The starting design is a 64-residue minibinder whose first helix lies against strands and loops of a DUF6705 family protein from an uncultured Flavobacterium species. All structures and binding effects described here come from computation, not experiment.

Target: MKKITIIAILLLSALQSKAQNIVPVEKAIDYWTVNKGIPADTYLKDVNNLFAPYIGIWKGTINNKTYTFFITKITETGNSRSEDVLIIHHLIVDNMGSTLEDTRLSKTRPHMRGWHFSKDLTYYSLRYIGENSRCGRKGQIFVKRVNATTISLRLSPQPEPDMYNFTRCPGGKMAEQILPTETPVTLVKQ

Starting binder: MKPVSEYEDLDDFFDDAYLYPDKPFTTKDLYDMYRSLKSQGLSDKEILEILYEIFYRFYFKRDR

Predicted starting complex, target first:
């Protein structure tokens, strides 16, 4: 009798612990531009498969640099809030074959973590932290689908990057950006 | 985000915090709080734990 009652209580508790409100991930912009973040018990989920065209390995060349981006979808789960986002790892080499930045095996962070789609769904934005973030290699990335096999990527560097550092950039001179900031790089699916 | 004990220093934490949307709580807000806490005599390690809990609460914990 007591064993049956305990089992019933445990089963009821398990069933109630999974209640979340599912919201399409493309609505994220509504929470991040005009609201106070994701409401409690909300899962911003990719229910319409908007991330699928972006997932994969993408390669392109501009300004004597070759860029390889590894784009995946993850679900970031908290105690009450969950979110589907794109994560990008990357390899950037110059025309001499020297590695300028390589985050393929980074264990510290994703270095490019998704924020939201634009309201018209024409691009997806991410935040970027480079290997030399102390000297200004950080900002907002915009990824745009060009066609079935082609995307483009551009960086808008963070203004006033020094305000986010506790260890100052050595010498105080900001590093040049290695991601394209003017003309986007065109990337072909591998 | 990683567990608070895995951050080496405040710069390591702020790099992770930067990757998240800046509403309702910006990275600048965290830096301003750091300056206030530092002026009160707290160590960087104590400040890291406080700022991590504040940031984590906004993004991951239920506020009940």
């Amino acid at each position: 009798m007591k064993k049956i009652t305990i089992i019933a209580i445990l089963l009821l508790s398990a069933l109630q612990s999974k209640a979340q409100n599912i919201v399409p991930v493309e609505k994220a912009i509504d929470y991040w531009t005009v609201n106070k973040g994701i409401p409690a018990d909300t899962y911003l989920k990719d229910v319409n498969n908007l991330f699928a065209p972006y997932i994969g390995i993408w390669k392109g060349t501009i300004n004597n640099k070759t860029y390889t981006f590894f784009i995946t979808k993850i679900t970031e789960t908290g105690n009450s809030r969950s979110e589907d986002v794109l994560i990008i790892h990357h390899l950037i080499v110059d025309n001499m074959g020297s590695t300028l930045e390589d985050t393929r095996l980074s264990k510290t962070r994703p270095h490019m973590r998704g924020w939201h789609f634009s309201k018209d769904l024409t691009y997806y934005s991410l935040r970027y932290i480079g290997e030399n973030s102390r000297c200004g290699r950080k900002g907002q990335i915009f990824v745009k689908r060009v066609n079935a096999t082609t995307i483009s990527l551009r960086l808008s560097p963070q203004p006033e990057p020094d305000m986010y550092n506790f260890t100052r950039c050595p010498g105080g001179k900001m590093a040049e950006q290695i991601l394209p900031t003017e003309t986007p790089v065109t990337l072909v699916k591998q | 985000m990683k567990p608070v004990s895995e951050y080496e220093d405040l710069d390591d934490f702020f790099d992770d915090a930067y990757l998240y949307p800046d509403k309702p709580f910006t990275t600048k807000d965290l830096y301003d709080m750091y300056r206030s806490l530092k002026s009160q005599g707290l160590s960087d390690k104590e400040i890291l734990e406080i700022l991590y809990e504040i940031f984590y609460r906004f993004y991951f914990k239920r506020d009940r």

Helix 1 presents aspartates to the target's Arg109 and Arg134, while its Tyr18 and Leu19 rest against target Arg127 and Ile129. Helix 2 meets target Met163, Tyr164 and Phe166, and the end of helix 3 forms backbone hydrogen bonds with target Asn79 and Ser80. Below, all mutations are in the binder, and their contact partners are in the target.

Step 1. What do Asp11Leu and Tyr18His in helix 1, with Phe58Ala in helix 3, do to the starting design?

Prediction: Computed binding goes down sharply, and no reliable pose emerges. Leucine cannot reproduce Asp11's salt bridge to Arg134, and histidine is shorter than Tyr18, which hydrogen-bonds to Gln158 and the Gly139 backbone. Phe58 only grazed Arg81, but the blame cannot be apportioned.

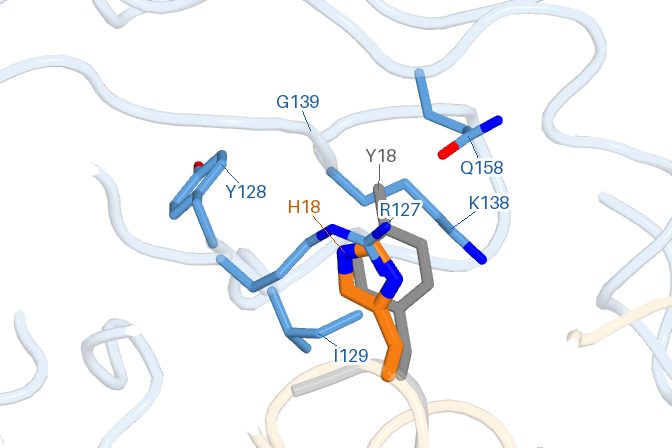
Tyr18His, overlaid on the earlier pose near target Arg127, Ile129 and Gln158, with the old side chain gray, the new one orange and target residues blue. The close-ups each come from a single predicted structure, whose polar contacts are dashed; only those that persist from model to model count as bonds in the text.

Step 2. What happens with Lys61Gly, in the binder's tail?

Prediction: Computed binding goes up. Lys61 made a backbone hydrogen bond to Arg81, whereas glycine merely brushes Asn79, Ser80 and Arg81. The contacts do not explain the gain, though removing a positive charge near an arginine or freeing the backbone might help. This becomes the running best.

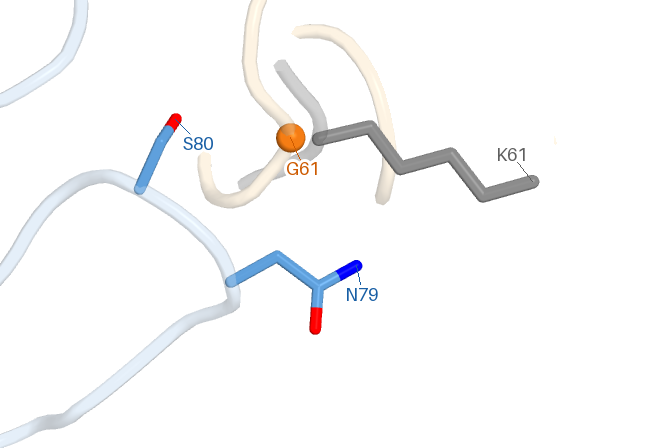
Lys61Gly beside target Asn79 and Ser80.

Step 3. How does Tyr20His, at the end of helix 1, compare with the running best?

Prediction: It brings computed binding down. Histidine keeps the hydrogen bond to Glu76 and the packing against Arg113, but loses the packing against Glu76 and a backbone bond to Arg127. The pose shifts, taking Leu10 and Asp11 off Phe166, so tyrosine's reach may help seat the helix.

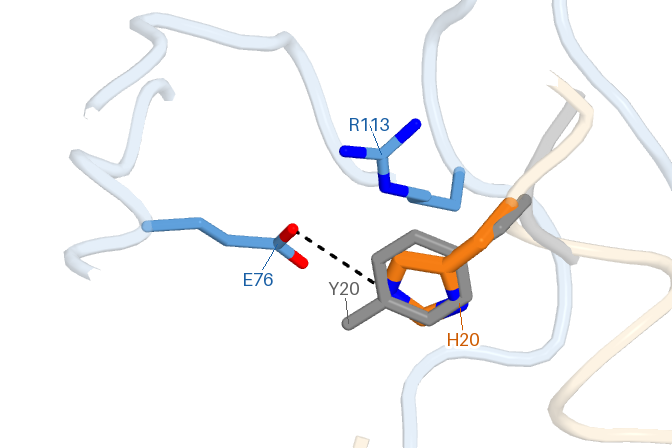
Tyr20His with target Glu76 and Arg113.

Step 4. What follows from Tyr18Trp, Pro21Tyr just after helix 1, and Phe60Met in helix 3?

Prediction: Computed binding goes down, with a shifted pose. Tryptophan stays against Arg127 and Ile129 but loses Gln158. Tyr21 retains proline's contacts with Trp32 and Trp115 and adds Arg127, while Met60 trades backbone bonds with Asn79 and Ser80 for one with Arg81. Any of these could contribute.

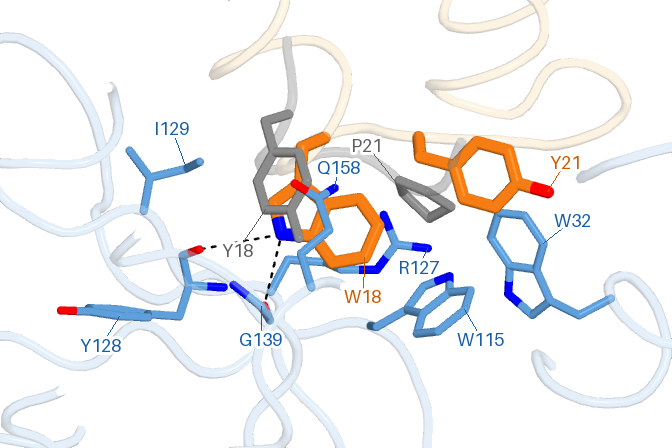
Tyr18Trp and Pro21Tyr near target Trp32, Trp115, Arg127 and Ile129.

Step 5. What is the effect of Tyr18Phe alone?

Prediction: Down goes computed binding. The ring still lies against Arg127, Ile129, Gly139 and Gln158, but without the hydroxyl, the hydrogen bonds to Gly139 and Gln158 vanish. Contacts with Lys138 and Tyr164 also go. In this background, the hydroxyl appears useful.

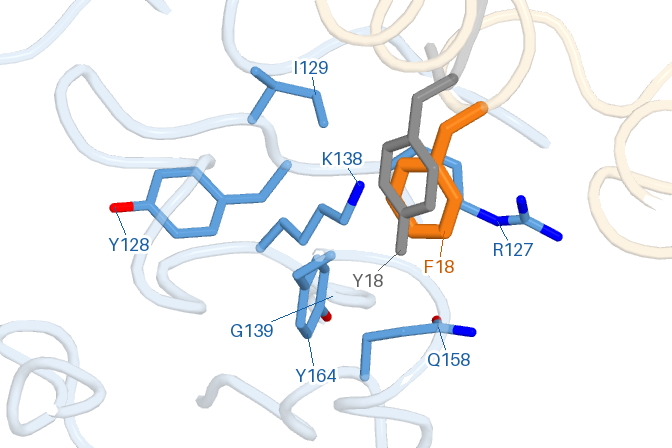
Tyr18Phe among target Arg127, Ile129, Gly139 and Gln158.

Step 6. How does the design respond to Leu10Val in helix 1?

Prediction: Computed binding goes down. Leucine rests on Phe166, whereas valine makes no lasting target contact, and the pose moves. Valine is probably too short to reach the ring, and its branched shape also suits helices less well.

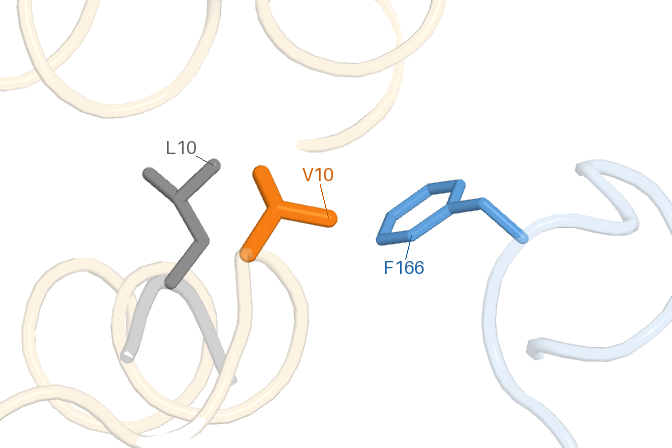
Leu10Val and target Phe166.

Step 7. What about Leu10Glu and Asp12Ala in helix 1, together with Tyr59Ile in helix 3?

Prediction: Computed binding goes far down, leaving no dependable pose. Glutamate puts a charge where leucine met Phe166, and alanine cannot form Asp12's salt bridge to Arg109. Both are plausible causes, though untested separately. Tyr59 had only skimmed Trp32 and Arg81.

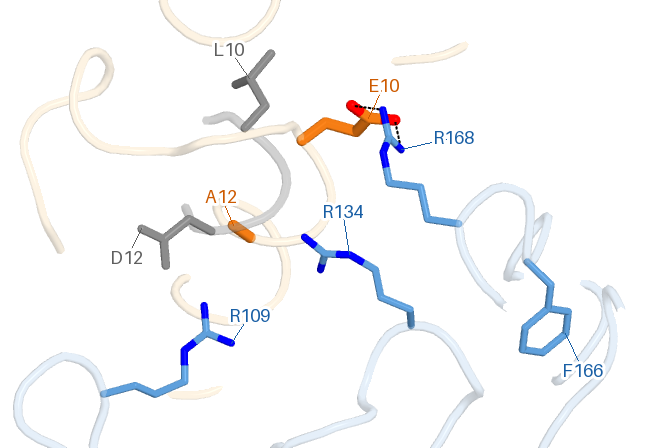
Asp12Ala and Leu10Glu near target Arg109, Arg134 and Phe166.

Step 8. What comes of Pro21Asp and Asp22Ile after helix 1, plus Arg62Gly in the tail?

Prediction: Together they send computed binding down. Asp21 leaves Trp32 but gains a hydrogen bond to Trp115 and a salt bridge to Arg127. Ile22 gives up its predecessor's salt bridge to that arginine and finds no stable partner, and Gly62 loses a faint contact with Ser80. The new charge pair apparently does not offset the other changes.

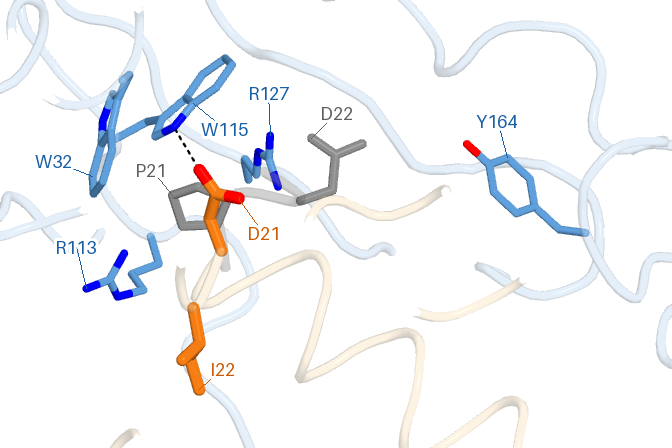
Pro21Asp and Asp22Ile near target Trp32, Trp115 and Arg127.

Step 9. How do Asp12Asn, Tyr20Phe and Arg62Lys fare?

Prediction: Computed binding goes down steeply. Neutral Asn12 keeps the backbone bond to Arg109 but not the salt bridge. Phe20 still touches Arg113 but cannot hydrogen-bond to Glu76, and Lys62 drifts from Ser80. The pose shifts, and Asp11 loses its hold on Phe166 and Thr167. Similar shapes may be poor substitutes when the polar groups change.

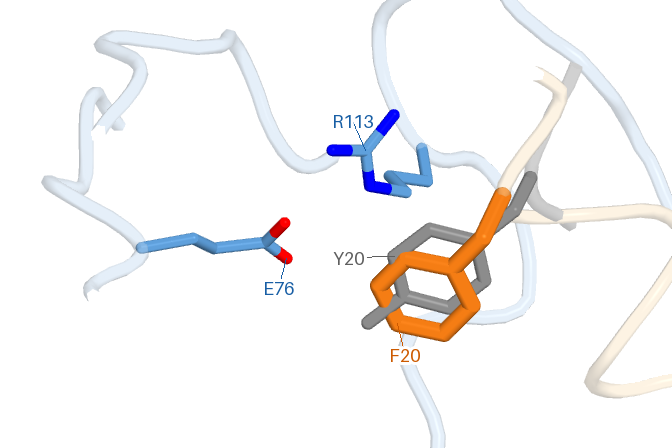
Tyr20Phe with target Glu76 and Arg113.

Step 10. What does Lys23Ile do in the loop after helix 1?

Prediction: The result is computed binding going down. Lysine lies against Trp32, which isoleucine hardly reaches. In the altered pose, Tyr18 also loses its hydrogen bond to Gln158. Staying in contact with Trp32 seems to matter more than being hydrophobic.

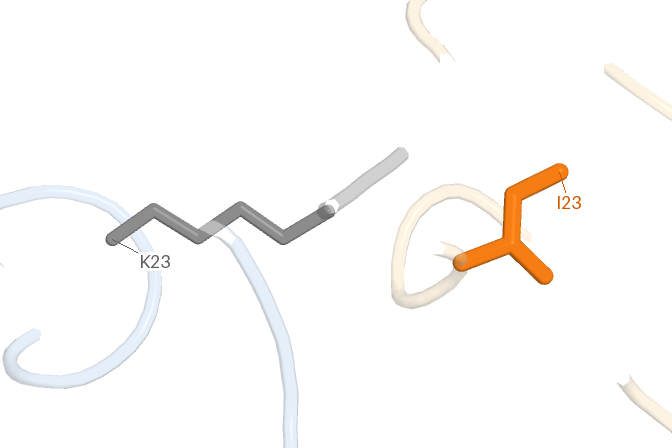
Lys23Ile, with the old binder overlaid on the new pose and no target residue close enough to draw.

Step 11. What happens with Tyr18Lys?

Prediction: Computed binding goes down by a wide margin. Lysine retains Ile129 but abandons Arg127, Gly139 and Gln158, pairing with Asp162 and Asn165 as the binder moves. A flexible, positive side chain probably fits poorly in a site flanked by Arg127 and Lys138.

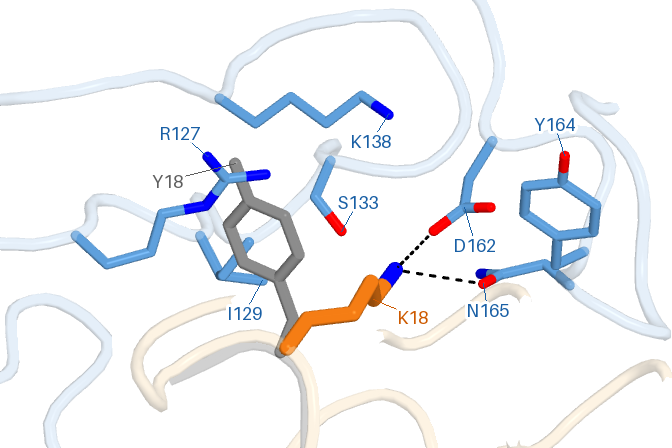
Tyr18Lys among target Arg127, Ile129, Asp162 and Asn165.

Step 12. What is the outcome of Pro21Asp, Tyr59Lys and, in the tail, Asp63Arg?

Prediction: Computed binding goes up. Asp21 exchanges proline's tryptophan packing for a salt bridge to Arg127 and a backbone bond to Trp115. Unlike in step 8, Asp22 is retained. Lys59 replaces a marginal contact with a salt bridge to Glu83, despite the nearby positive Arg113, and Arg63 just reaches Asn79. The new charge pairs may explain the gain, although neither is isolated. All three mutations join Lys61Gly in the running best.

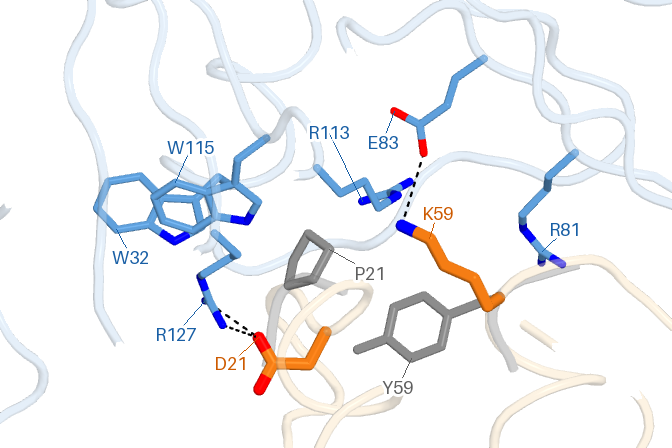
Pro21Asp and Tyr59Lys near target Glu83, Arg113, Trp115 and Arg127.

Step 13. Where do Asp15Gly and Leu19Gln in helix 1, with Arg62Phe, take the design?

Prediction: They take computed binding far down, and the pose becomes uncertain. Glycine removes Asp15's bonds to Ser133 and Arg134 and may weaken the helix. Glutamine puts a polar group where Leu19 nestled among Pro110, Tyr128, Ile129 and neighboring arginines. Arg62 had bonded to Asn79 through its backbone. No single cause can be identified.

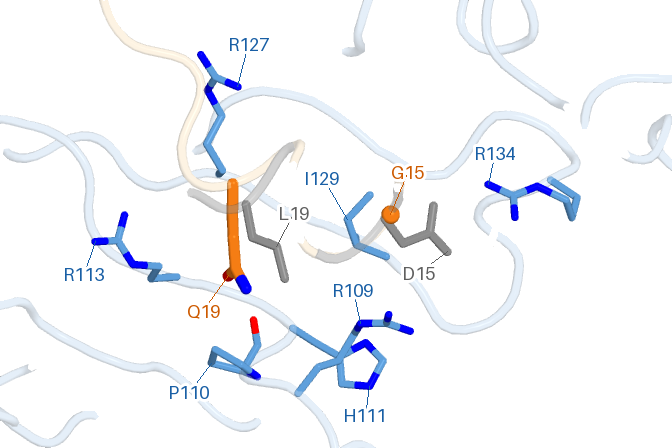
Leu19Gln and Asp15Gly, overlaid on the earlier pose near target Pro110, Ile129 and Arg134.

Step 14. What results from Asp16Glu and Tyr18Pro in helix 1, and Pro24Val in the following loop?

Prediction: Computed binding goes down heavily, with no convincing placement on the target. Glutamate preserves the charge that paired Asp16 with Arg109, while valine replaces a proline resting on Asn35 and Lys36. Pro18 is the likeliest culprit on chemical grounds, since it removes the aromatic ring and disrupts helical hydrogen bonding.

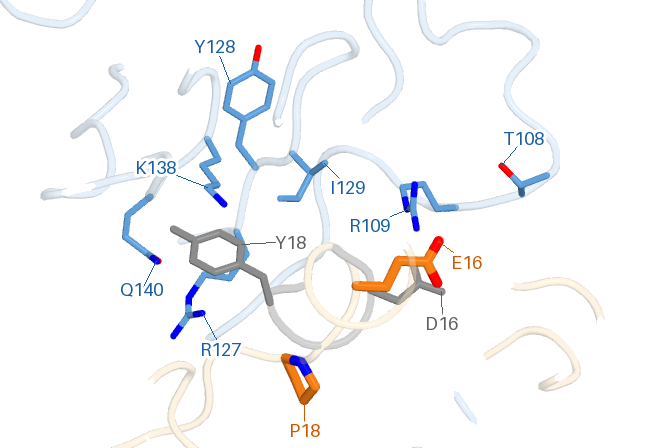
Tyr18Pro and Asp16Glu, overlaid on the earlier pose near target Arg109, Arg127 and Ile129.

Step 15. How does Asp12Arg alone change things?

Prediction: Computed binding goes down sharply. The backbone bond to Arg109 survives and a hydrogen bond to Ser133 appears, but the salt bridge gives way to a positive charge beside Arg109 and Arg134. This suggests that the patch needs an acid, consistent with steps 7 and 9.

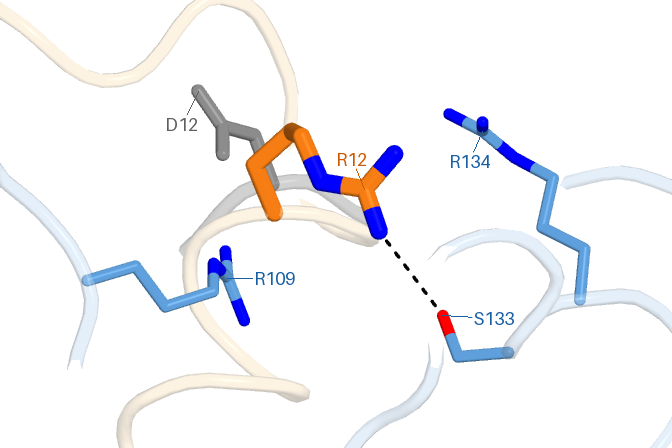
Asp12Arg beside target Arg109, Ser133 and Arg134.

Step 16. What do Asp12Trp, Tyr18Glu and Arg62Thr do together?

Prediction: Computed binding again goes far down, without a trustworthy pose. Tryptophan offers Arg109 no negative charge, and glutamate, despite the basic neighbors, lacks the flat ring that lay against Arg127 and Ile129. The effect of replacing Arg62, with its backbone bond to Asn79, cannot be separated.

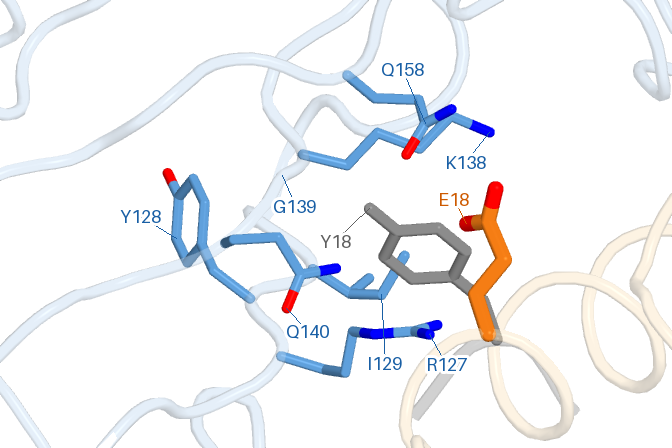
Tyr18Glu, overlaid on the earlier pose near target Arg127, Ile129 and Lys138.

Step 17. What about Lys2Arg near the N-terminus, with Asp15Asn and Leu19Phe?

Prediction: Computed binding goes down greatly. Arg2 grazes Thr108, where lysine sat near the like-charged Arg109. Asn15 keeps Ser133 and gains Lys138 but loses the Arg134 salt bridge. Phe19 retains only Arg127 and Ile129 from leucine's broad footprint. The pose shifts and Asp11 leaves Phe166, perhaps reflecting both lost charge and excess bulk.

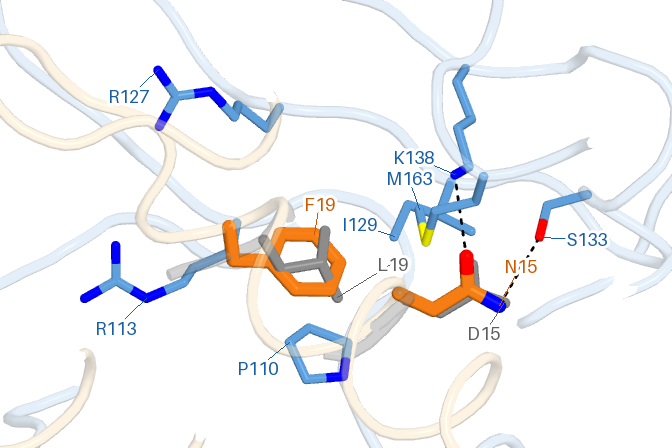
Leu19Phe and Asp15Asn near target Arg127, Ile129 and Ser133.

Step 18. What is the effect of Lys2Arg, Tyr18Phe and Lys23Pro?

Prediction: This combination moves computed binding up. Arg2 lies against Thr108 and hydrogen-bonds to its backbone, though it remains near Arg109. Phe18 keeps tyrosine's packing without the bonds to Gly139 and Gln158. Pro23 leaves Asn35 but stays on Trp32 and may stiffen the loop, while Asp21 gains a backbone bond to Arg127. Since Tyr18Phe alone was unfavorable in step 5, the other mutations or the changed background may compensate. All three are kept.

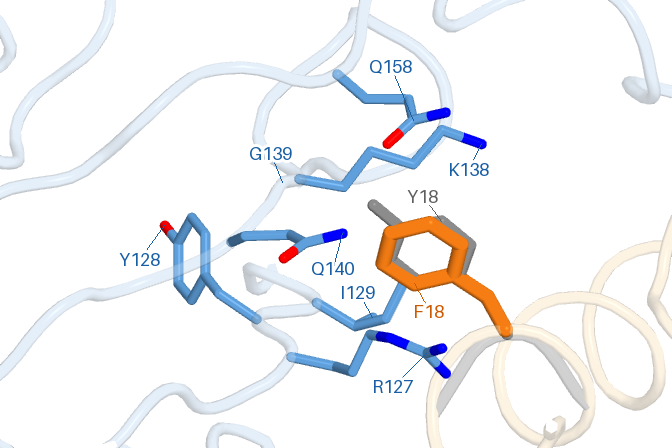
Tyr18Phe among target Arg127, Ile129, Gly139 and Gln158.

The design from step 18 is the best overall, with a confidently modelled interface and computed binding far above the start. It carries Lys2Arg, Tyr18Phe, Pro21Asp, Lys23Pro, Tyr59Lys, Lys61Gly and Asp63Arg.

Final binder: MRPVSEYEDLDDFFDDAFLYDDPPFTTKDLYDMYRSLKSQGLSDKEILEILYEIFYRFKFGRRR

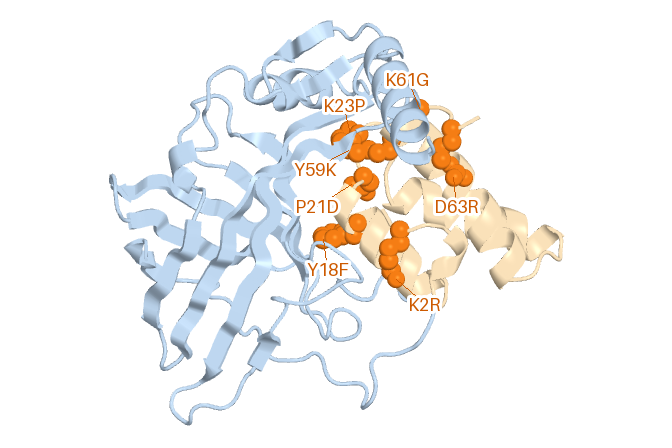
The final complex, with the target pale blue, the binder pale orange and side chains that differ from the start as orange spheres.

Against this target, the predictions favor an acidic helix with well-fitted hydrophobic side chains. Binder Asp11, Asp12, Asp15 and Asp16 face the patch around target Arg109, Ser133 and Arg134, with the clearest evidence for Asp12. Leu10 reaches target Phe166, Leu19 fits between Pro110 and Ile129, and tyrosine or phenylalanine at 18 covers Arg127 and Ile129. Tyrosine remains preferred at 20, beside target Arg113, although its bond to Glu76 is absent from the final model.

Beyond that helix, the predictions favor glycine at 61 and, as parts of combinations, Asp21 facing target Arg127 with Asp22 retained, Pro23 against Trp32, Lys59 facing Glu83 and Arg2 against Thr108. They argue against removing or reversing the charge at 12, shortening Leu10, putting a charge or proline at 18, and placing isoleucine at 23. Replacing Asp11, Asp15 or Leu19 also looks risky, though those mutations were tested only alongside others.